An aspartate on a helix of the target, a ubiquitin-like domain-containing protein from Lymnaeoidea, lies beneath the CDR3 loop of the starting nanobody. Nearby are an arginine on the same helix and a strand bearing hydrophobic side chains.

Target: MSSSTSTYFDDDEGPREISGFVSLELILQHGHHGTASVFRVEFPLFSSIKLLKKDMEPRIKVKPEFQEWFYKGILLKDDDTMLSLKVNVDDKIVVKERT

Starting nanobody: QVQLVESGGGLVQAGDSLRLSCAASGRIFSMGDAAWFRQAPGKEREFVAAINTRDGSTYYADSVRGRFTISKDNAKNTVNLRMNSLKSEDTAIYYCAAELFYIAEVSVDESEWAYWGQGTQVTVSS

A model of the two together, with the target as the first chain:
Amino acid sequence: MSSSTSTYFDDDEGPREISGFVSLELILQHGHHGTASVFRVEFPLFSSIKLLKKDMEPRIKVKPEFQEWFYKGILLKDDDTMLSLKVNVDDKIVVKERT
Amino acid sequence: QVQLVESGGGLVQAGDSLRLSCAASGRIFSMGDAAWFRQAPGKEREFVAAINTRDGSTYYADSVRGRFTISKDNAKNTVNLRMNSLKSEDTAIYYCAAELFYIAEVSVDESEWAYWGQGTQVTVSS
């Protein structure tokens, strides 16, 4: 017999049918010396930038409220998703620490 | 908010097997990378095993390689640790850790994991 799909709700992210990931480079720019750390990540298409900031905090050591995420030079909003931004495979997202 | 819940701990004898499970609760279930850590009395928390749940790649601490198996159960949406040939030195609190994304190299550094369970006690008597 067919299985059923469970859907979870989060007020921040809406309905959850989990599908697809996009492989991209997340580039953390360190402040004073211009050095960068590069992370090859696969982000879920429907996860908000807000959630991804919280997810990345332990790896990049910057609290979400101080993370500024940029795609093609444009500051991302917390409600954006990889899908809404139309991020393609191997695109780059730049994270800067707000001073 | 994601919460991880471990289950399956208990008291067993050396040589026995035990299966731990880790389930995510909350808004989105799909765990990305997942890991097990453990902390024995008087010791620092140490890496045990990790899995990239998308491609199934697994990673083990040398102390458990060949005895422990980490796996994903897609039907139950859990990450499991089967522990065979348990020894008294395996006595510890076992913690599940996870991220909602996949990264090329899973980390053995506990400070790099976003979500943690409360732990489940495993006691191996001789």
């Amino acid at each position: 017999m067919s299985s059923s799909t469970s859907t979870y709700f989060d007020d921040d992210e809406g309905p959850r049918e989990i599908s697809g990931f996009v492989s991209l480079e997340l580039i953390l720019q360190h402040g004073h010396h211009g050095t960068a750390s590069v992370f090859r990540v696969e982000f879920p298409l429907f996860s908000s930038i807000k959630l991804l900031k919280k997810d990345m905090e332990p790896r990049i050591k910057v609290k979400p409220e101080f993370q500024e995420w940029f795609y093609k030079g444009i500051l991302l909003k917390d409600d954006d998703t990889m899908l809404s931004l139309k991020v393609n495979v191997d695109d780059k997202i730049v994270v800067k620490e707000r001073t | 908010q994601v919460q991880l819940v471990e289950s399956g701990g208990g008291l067993v004898q050396a040589g026995d097997s035990l299966r731990l499970s880790c389930a995510a609760s909350g808004r989105i279930f799909s765990m990305g990378d997942a890991a097990w850590f453990r902390q024995a009395p008087g010791k620092e928390r140490e890496f045990v095993a990790a899995i990239n749940t998308r491609d199934g790649s697994t990673y083990y601490a040398d102390s458990v390689r060949g005895r422990f198996t980490i796996s994903k159960d897609n039907a139950k949406n859990t990450v499991n640790l089967r522990m065979n040939s348990l020894k008294s030195e395996d006595t510890a609190i076992y913690y599940c850790a996870a991220e909602l994304f996949y990264i090329a190299e899973v980390s053995v550094d506990e400070s790099e994991w976003a979500y943690w369970g409360q732990g489940t006690q495993v006691t191996v008597s001789s």

All structures and binding changes here are computed predictions rather than experimental observations. Numbering is sequential along each chain, not by antibody convention. Replacements are in the binder, and each mutant is compared with the parent, the best design so far.

## Mutant 1

F101W with A114V ranks worse. In the parent, Phe101 rests against target Phe43, Asp55 and Met56, and Ala114 against target Asp55 and Pro58. The mutant cannot be placed reliably, perhaps because the larger side chains crowd the helix.

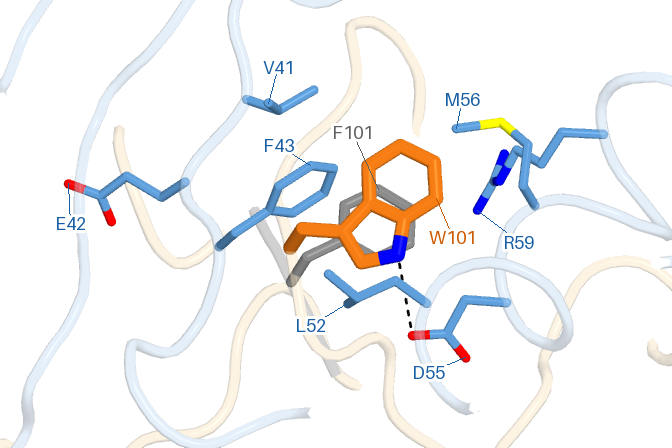
F101W near target Phe43, Asp55 and Met56, with the old side chain gray, the new one orange and target residues blue. Each close-up shows one of several predicted models, with close polar atoms joined by dashes; the text follows the consensus of the predictions, so the two can differ.

## Mutant 2

F29H with Y115R is predicted to bind far more tightly and becomes the parent. Tyr115 only grazes target Leu51 and Asp55, whereas Arg115 lies against target Lys54 and Asp55 and forms a salt bridge with the aspartate. Position 29, in CDR1, makes no lasting contact either way, so the new charge pair is the likelier cause, though it is not isolated. The pose also shifts, and binder Ser111 loses its hydrogen bonds to target Lys61.

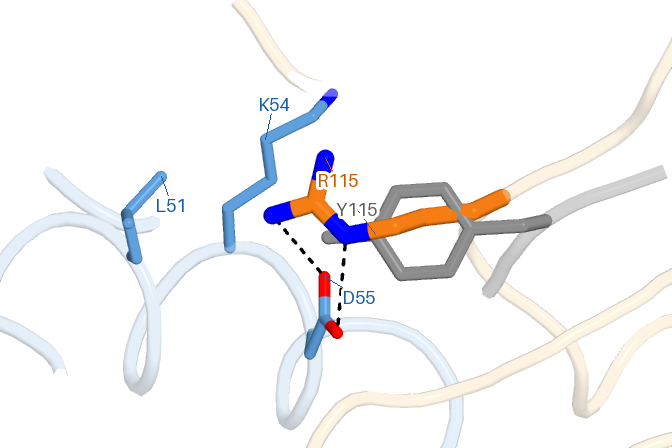
Y115R beside target Leu51, Lys54 and Asp55.

## Mutant 3

F101M with S111D is inferior by the score. Met101 keeps the phenylalanine's partners, and Asp111, like the serine, only skims target Pro58 and Lys61. Binder Ile103 loses contact with target Val41, but which replacement is responsible is unclear.

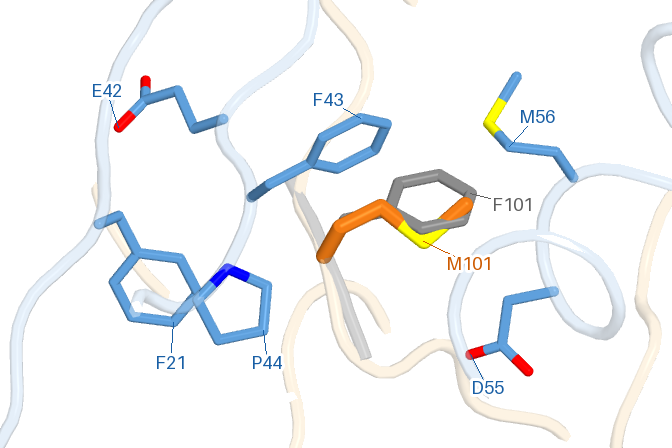
F101M beside target Phe43, Asp55 and Met56.

## Mutant 4

With W113D and R115K, predicted binding is greatly reduced, and no dependable pose emerges. Lysine retains the charge that pairs Arg115 with target Asp55. Trp113 hardly reaches target Pro58, so its ring may instead support the binder's own loop.

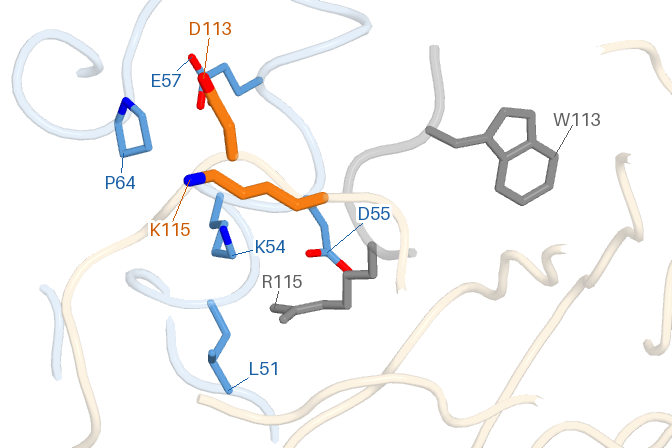
W113D and R115K overlaid on the parent's pose, near target Lys54, Asp55 and Glu57.

## Mutant 5

S111F with R115K is predicted to bind more weakly. Position 111 stays peripheral. Lys115 preserves the salt bridge but loses arginine's packing against target Lys54 and Asp55, suggesting that the broad guanidinium group offers more than charge.

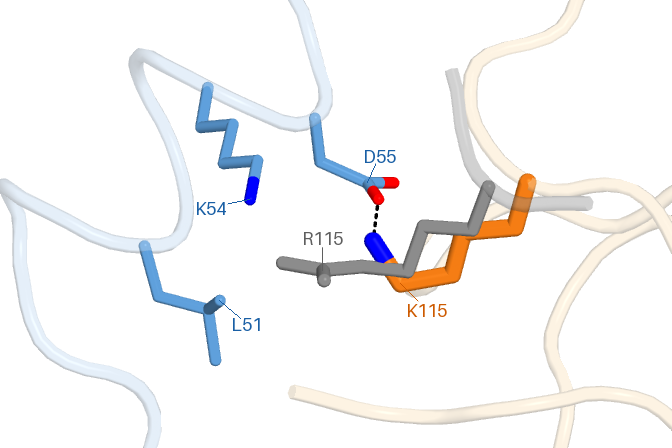
R115K beside target Leu51, Lys54 and Asp55.

## Mutant 6

R54L with Y102D ranks far worse. In the parent, Arg54 of CDR2 forms a salt bridge with target Glu42, while Tyr102 lies against target Phe21 and Glu42 and pairs with the latter's backbone. The mutant has no trustworthy pose, plausibly because a ring and a positive charge disappear while an acid arrives beside the glutamate.

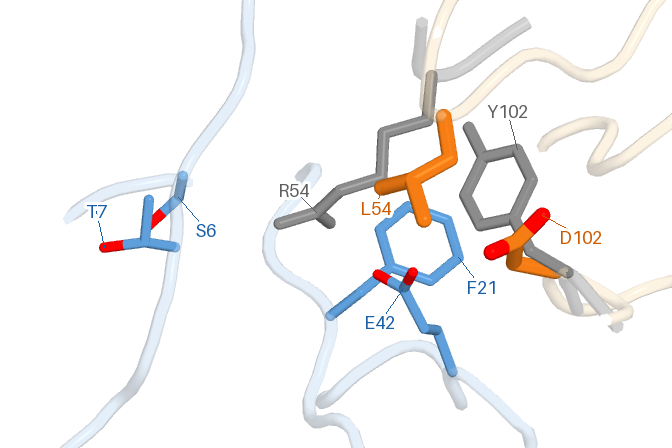
R54L and Y102D overlaid on the parent's pose, near target Phe21 and Glu42.

## Mutant 7

With E112D and R115G, the modelled interface deteriorates. The shorter Asp112 keeps its packing and backbone hydrogen bond with target Arg59 but loses the salt bridge. Gly115 gives up target Lys54 and Asp55. Either loss could explain the decline.

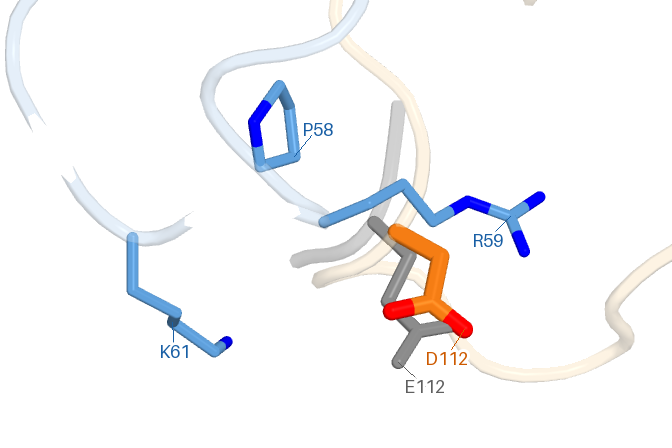
E112D beside target Pro58, Arg59 and Lys61.

## Mutant 8

I103Y with E105Q ranks worse. Ile103 touches target Phe39, Val41 and Arg59; tyrosine exchanges Phe39 for Met56. Position 105 stays marginal, and binder Phe101 gains target Val41 and Leu52. These contacts do not readily explain the result.

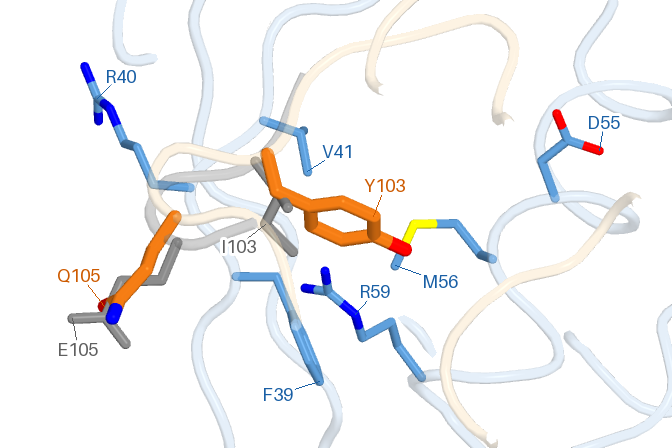
I103Y and E105Q near target Phe39, Val41, Met56 and Arg59.

## Mutant 9

R54H with L100P is far inferior by the score, and its placement is uncertain. The parent's Leu100 sits against target Leu51, Leu52 and Asp55, with a backbone hydrogen bond to the aspartate. Proline lacks an amide hydrogen and may break that bond, while the mostly neutral His54 probably forfeits the salt bridge to target Glu42.

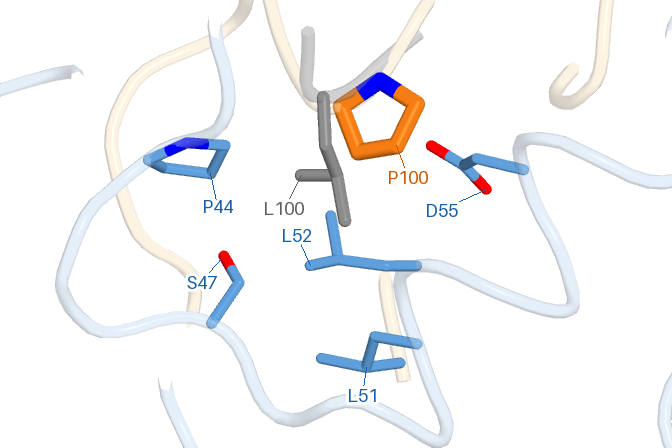
L100P overlaid on the parent's pose, near target Leu51, Leu52 and Asp55.

## Mutant 10

S30V with F101L is predicted to bind much more weakly and yields no reliable complex. Ser30 only brushes target Phe21, so suspicion falls on Leu101, whose branched shape may fit poorly against target Phe43, Asp55 and Met56.

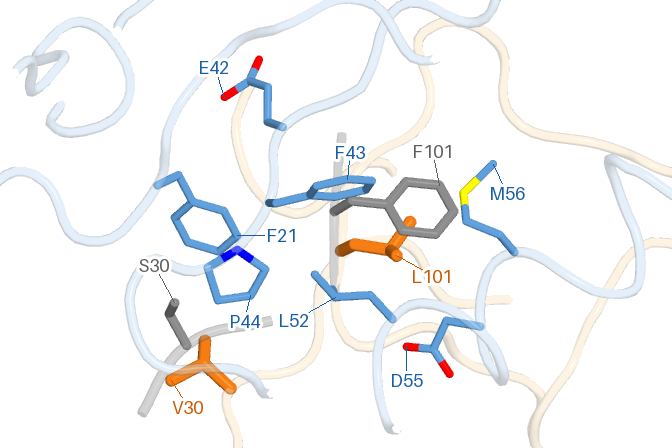
S30V and F101L near target Phe21, Phe43, Asp55 and Met56.

## Mutant 11

Predicted binding is sharply reduced by L100I with F101H, and the pose is unresolved. Both positions meet the target helix in the parent. Isoleucine's branching may disturb the backbone bond to target Asp55, and histidine brings polarity to the hydrophobic surface of target Phe43 and Met56.

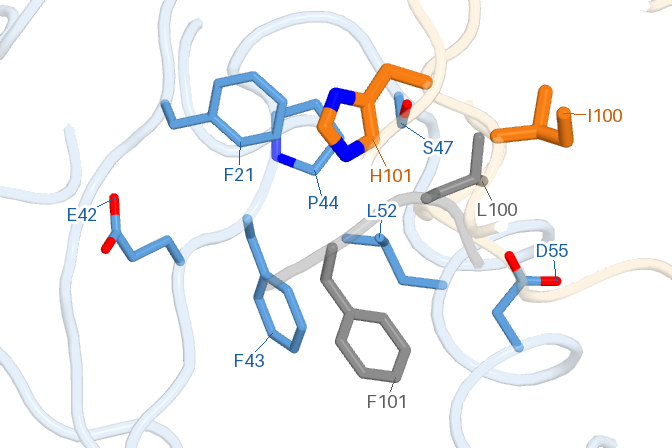
L100I and F101H overlaid on the parent's pose, near target Phe43, Leu52 and Asp55.

## Mutant 12

G56S with E99L is superior by the score and becomes the parent. Binder position 56 has no stable contact before or after. Position 99 trades a salt bridge with target Arg59 for packing against target Asp55. As the pose shifts, binder Phe101 gains target Leu52, while binder Leu100, Ala114 and Arg115 lose their packing against the aspartate. Removing an acid near that aspartate may outweigh the lost bridge.

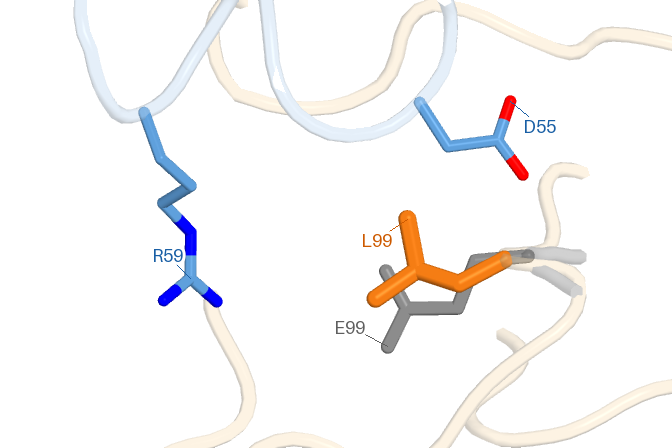
E99L beside target Asp55 and Arg59.

## Mutant 13

With R54S and F101M, the modelled interface improves, and both are carried forward. Ser54 hydrogen-bonds to target Glu42 in place of the salt bridge, and Met101 retains target Phe43, Leu52, Asp55 and Met56. Binder Leu100 and Ala114 regain packing against target Asp55, and binder Ala104 settles against target Arg40, though binder Ile103 leaves target Phe39. Since F101M also appears in the inferior mutant 3, the gain may come from the serine or the altered background.

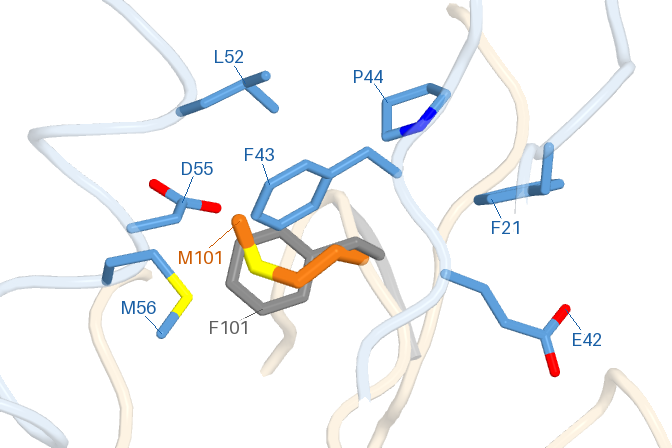
F101M among target Phe43, Leu52, Asp55 and Met56.

## Mutant 14

Y102D with I103V ranks much worse and cannot be positioned with confidence. As in mutant 6, Asp102 removes the ring from target Phe21 and may repel target Glu42. Valine also shortens a side chain that reaches target Val41, Met56 and Arg59.

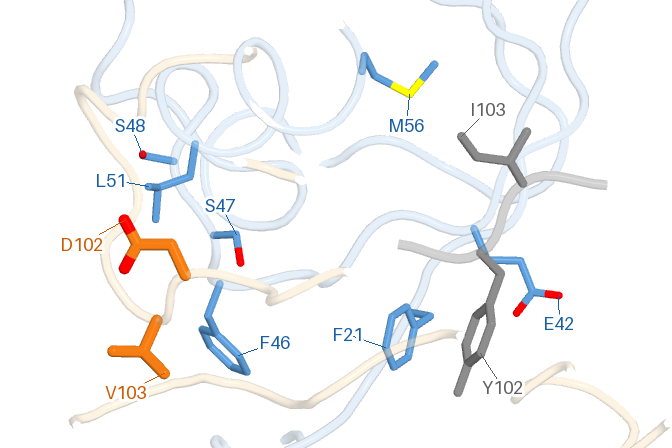
Y102D and I103V overlaid on the parent's pose, near target Phe21, Glu42 and Met56.

## Mutant 15

S54R with E105I is predicted to bind far more weakly. Arg54 restores the salt bridge to target Glu42, and Ile105 keeps the backbone bond to target Arg59, but binder Ile103 loses target Val41. Arginine's bulk may suit this parent poorly, or the acid at 105 may matter near the target's arginine.

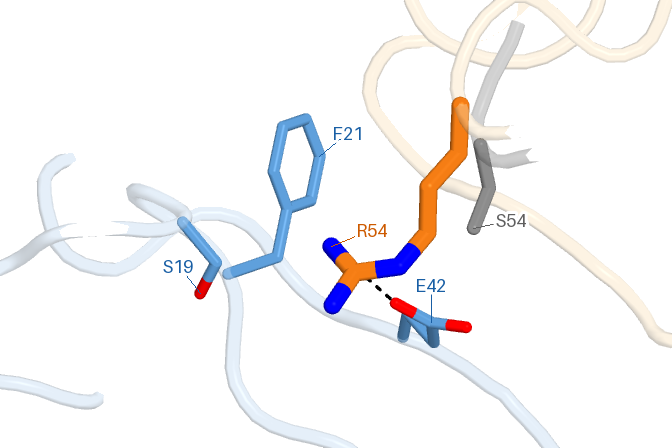
S54R near target Ser19, Phe21 and Glu42, with the parent overlaid on the mutant's pose.

## Mutant 16

V106W with A114R is greatly inferior by the score, leaving no convincing pose. Val106 scarcely meets target Arg59, whereas Ala114 nestles against target Asp55 and Pro58, where arginine may lack room. The bulky tryptophan could also distort the loop.

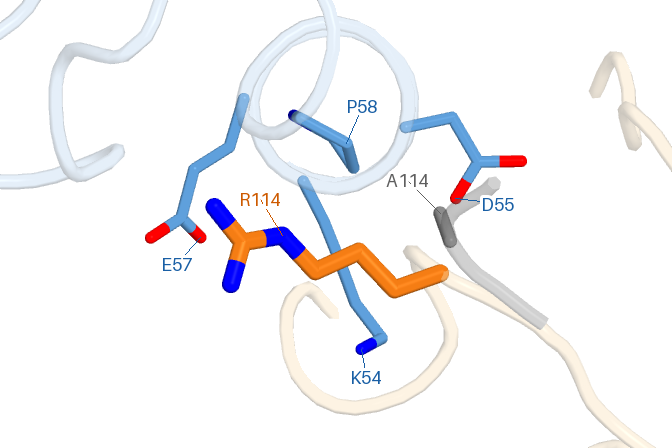
A114R overlaid on the parent's pose, near target Lys54, Asp55 and Pro58.

## Mutant 17

With M101W and E105W, the modelled interface deteriorates severely. Trp101 keeps methionine's partners and adds a hydrogen bond to target Asp55, Trp105 reaches target Phe39, and binder Glu112 gains a backbone bond to target Arg59. However, binder Ser54 loses its bond to target Glu42, and binder Leu100 and Ile103 lose packing against target Asp55 and Met56, respectively. The large rings may gain contacts at their neighbours' expense.

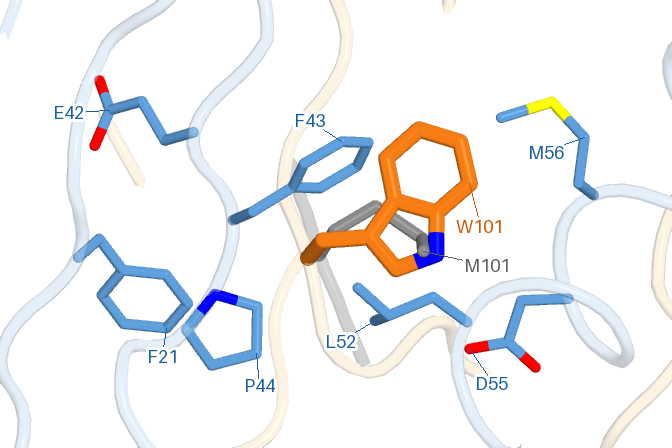
M101W among target Phe43, Leu52, Asp55 and Met56.

## Mutant 18

S30H with E112K ranks far worse and has no settled placement. In the parent, Ser30 rests on target Phe21 and Glu112 forms a salt bridge with target Arg59. Lysine probably turns that attraction into repulsion, and histidine may add crowding.

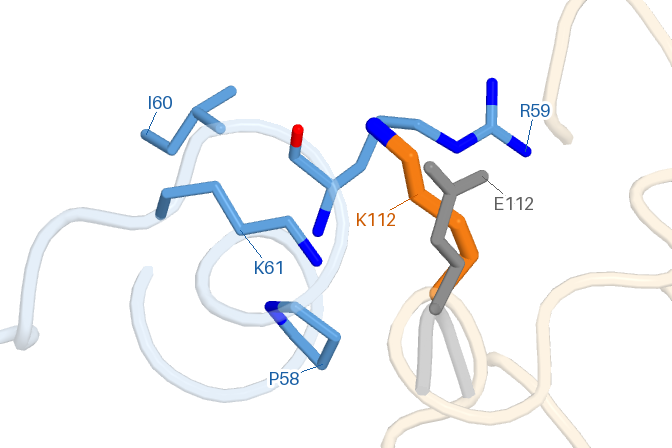
E112K overlaid on the parent's pose, near target Pro58, Arg59 and Lys61.

## What the predictions favor

The best design is mutant 13, which carries F29H, R54S, G56S, E99L, F101M and Y115R. It ranks far better than the start, and its interface is modelled with confidence.

Final nanobody: QVQLVESGGGLVQAGDSLRLSCAASGRIHSMGDAAWFRQAPGKEREFVAAINTSDSSTYYADSVRGRFTISKDNAKNTVNLRMNSLKSEDTAIYYCAALLMYIAEVSVDESEWARWGQGTQVTVSS

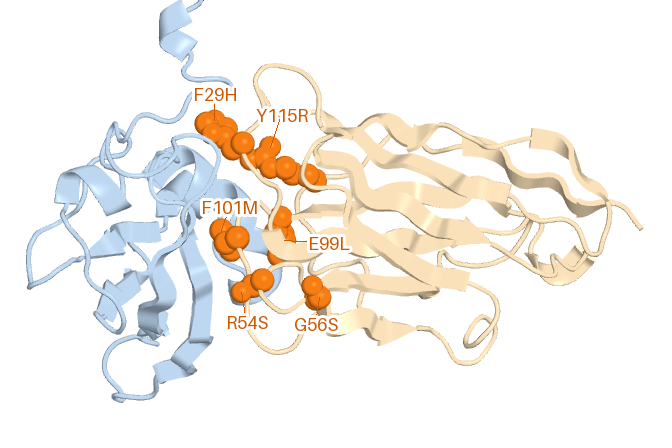
The final complex, with the target pale blue, the binder pale orange and side chains that differ from the start as orange spheres.

CDR3 carries most of the interface, although preferences at single positions remain inferences because the replacements come in pairs. The predictions favor a hydrophobic run across the target's helix and strand: Leu100, methionine or phenylalanine at 101, Tyr102 and Ile103. Backbone hydrogen bonds secure it, from binder Leu100, Tyr102 and Ala104 to target Asp55, Glu42 and Arg40, respectively.

Around this core, they favor Arg115 facing target Asp55, Glu112 reaching target Arg59, and a small Ala114 against the helix. Not every salt bridge appears worth keeping, since the best design has a small polar Ser54 and a nonpolar Leu99 where the start has charge pairs.

The predictions argue against tryptophan, leucine or histidine at 101, proline or isoleucine at 100, an acid at 102, added bulk at 114, and replacing the glutamates at 105 and 112. Extra contacts from larger side chains do not by themselves improve predicted binding.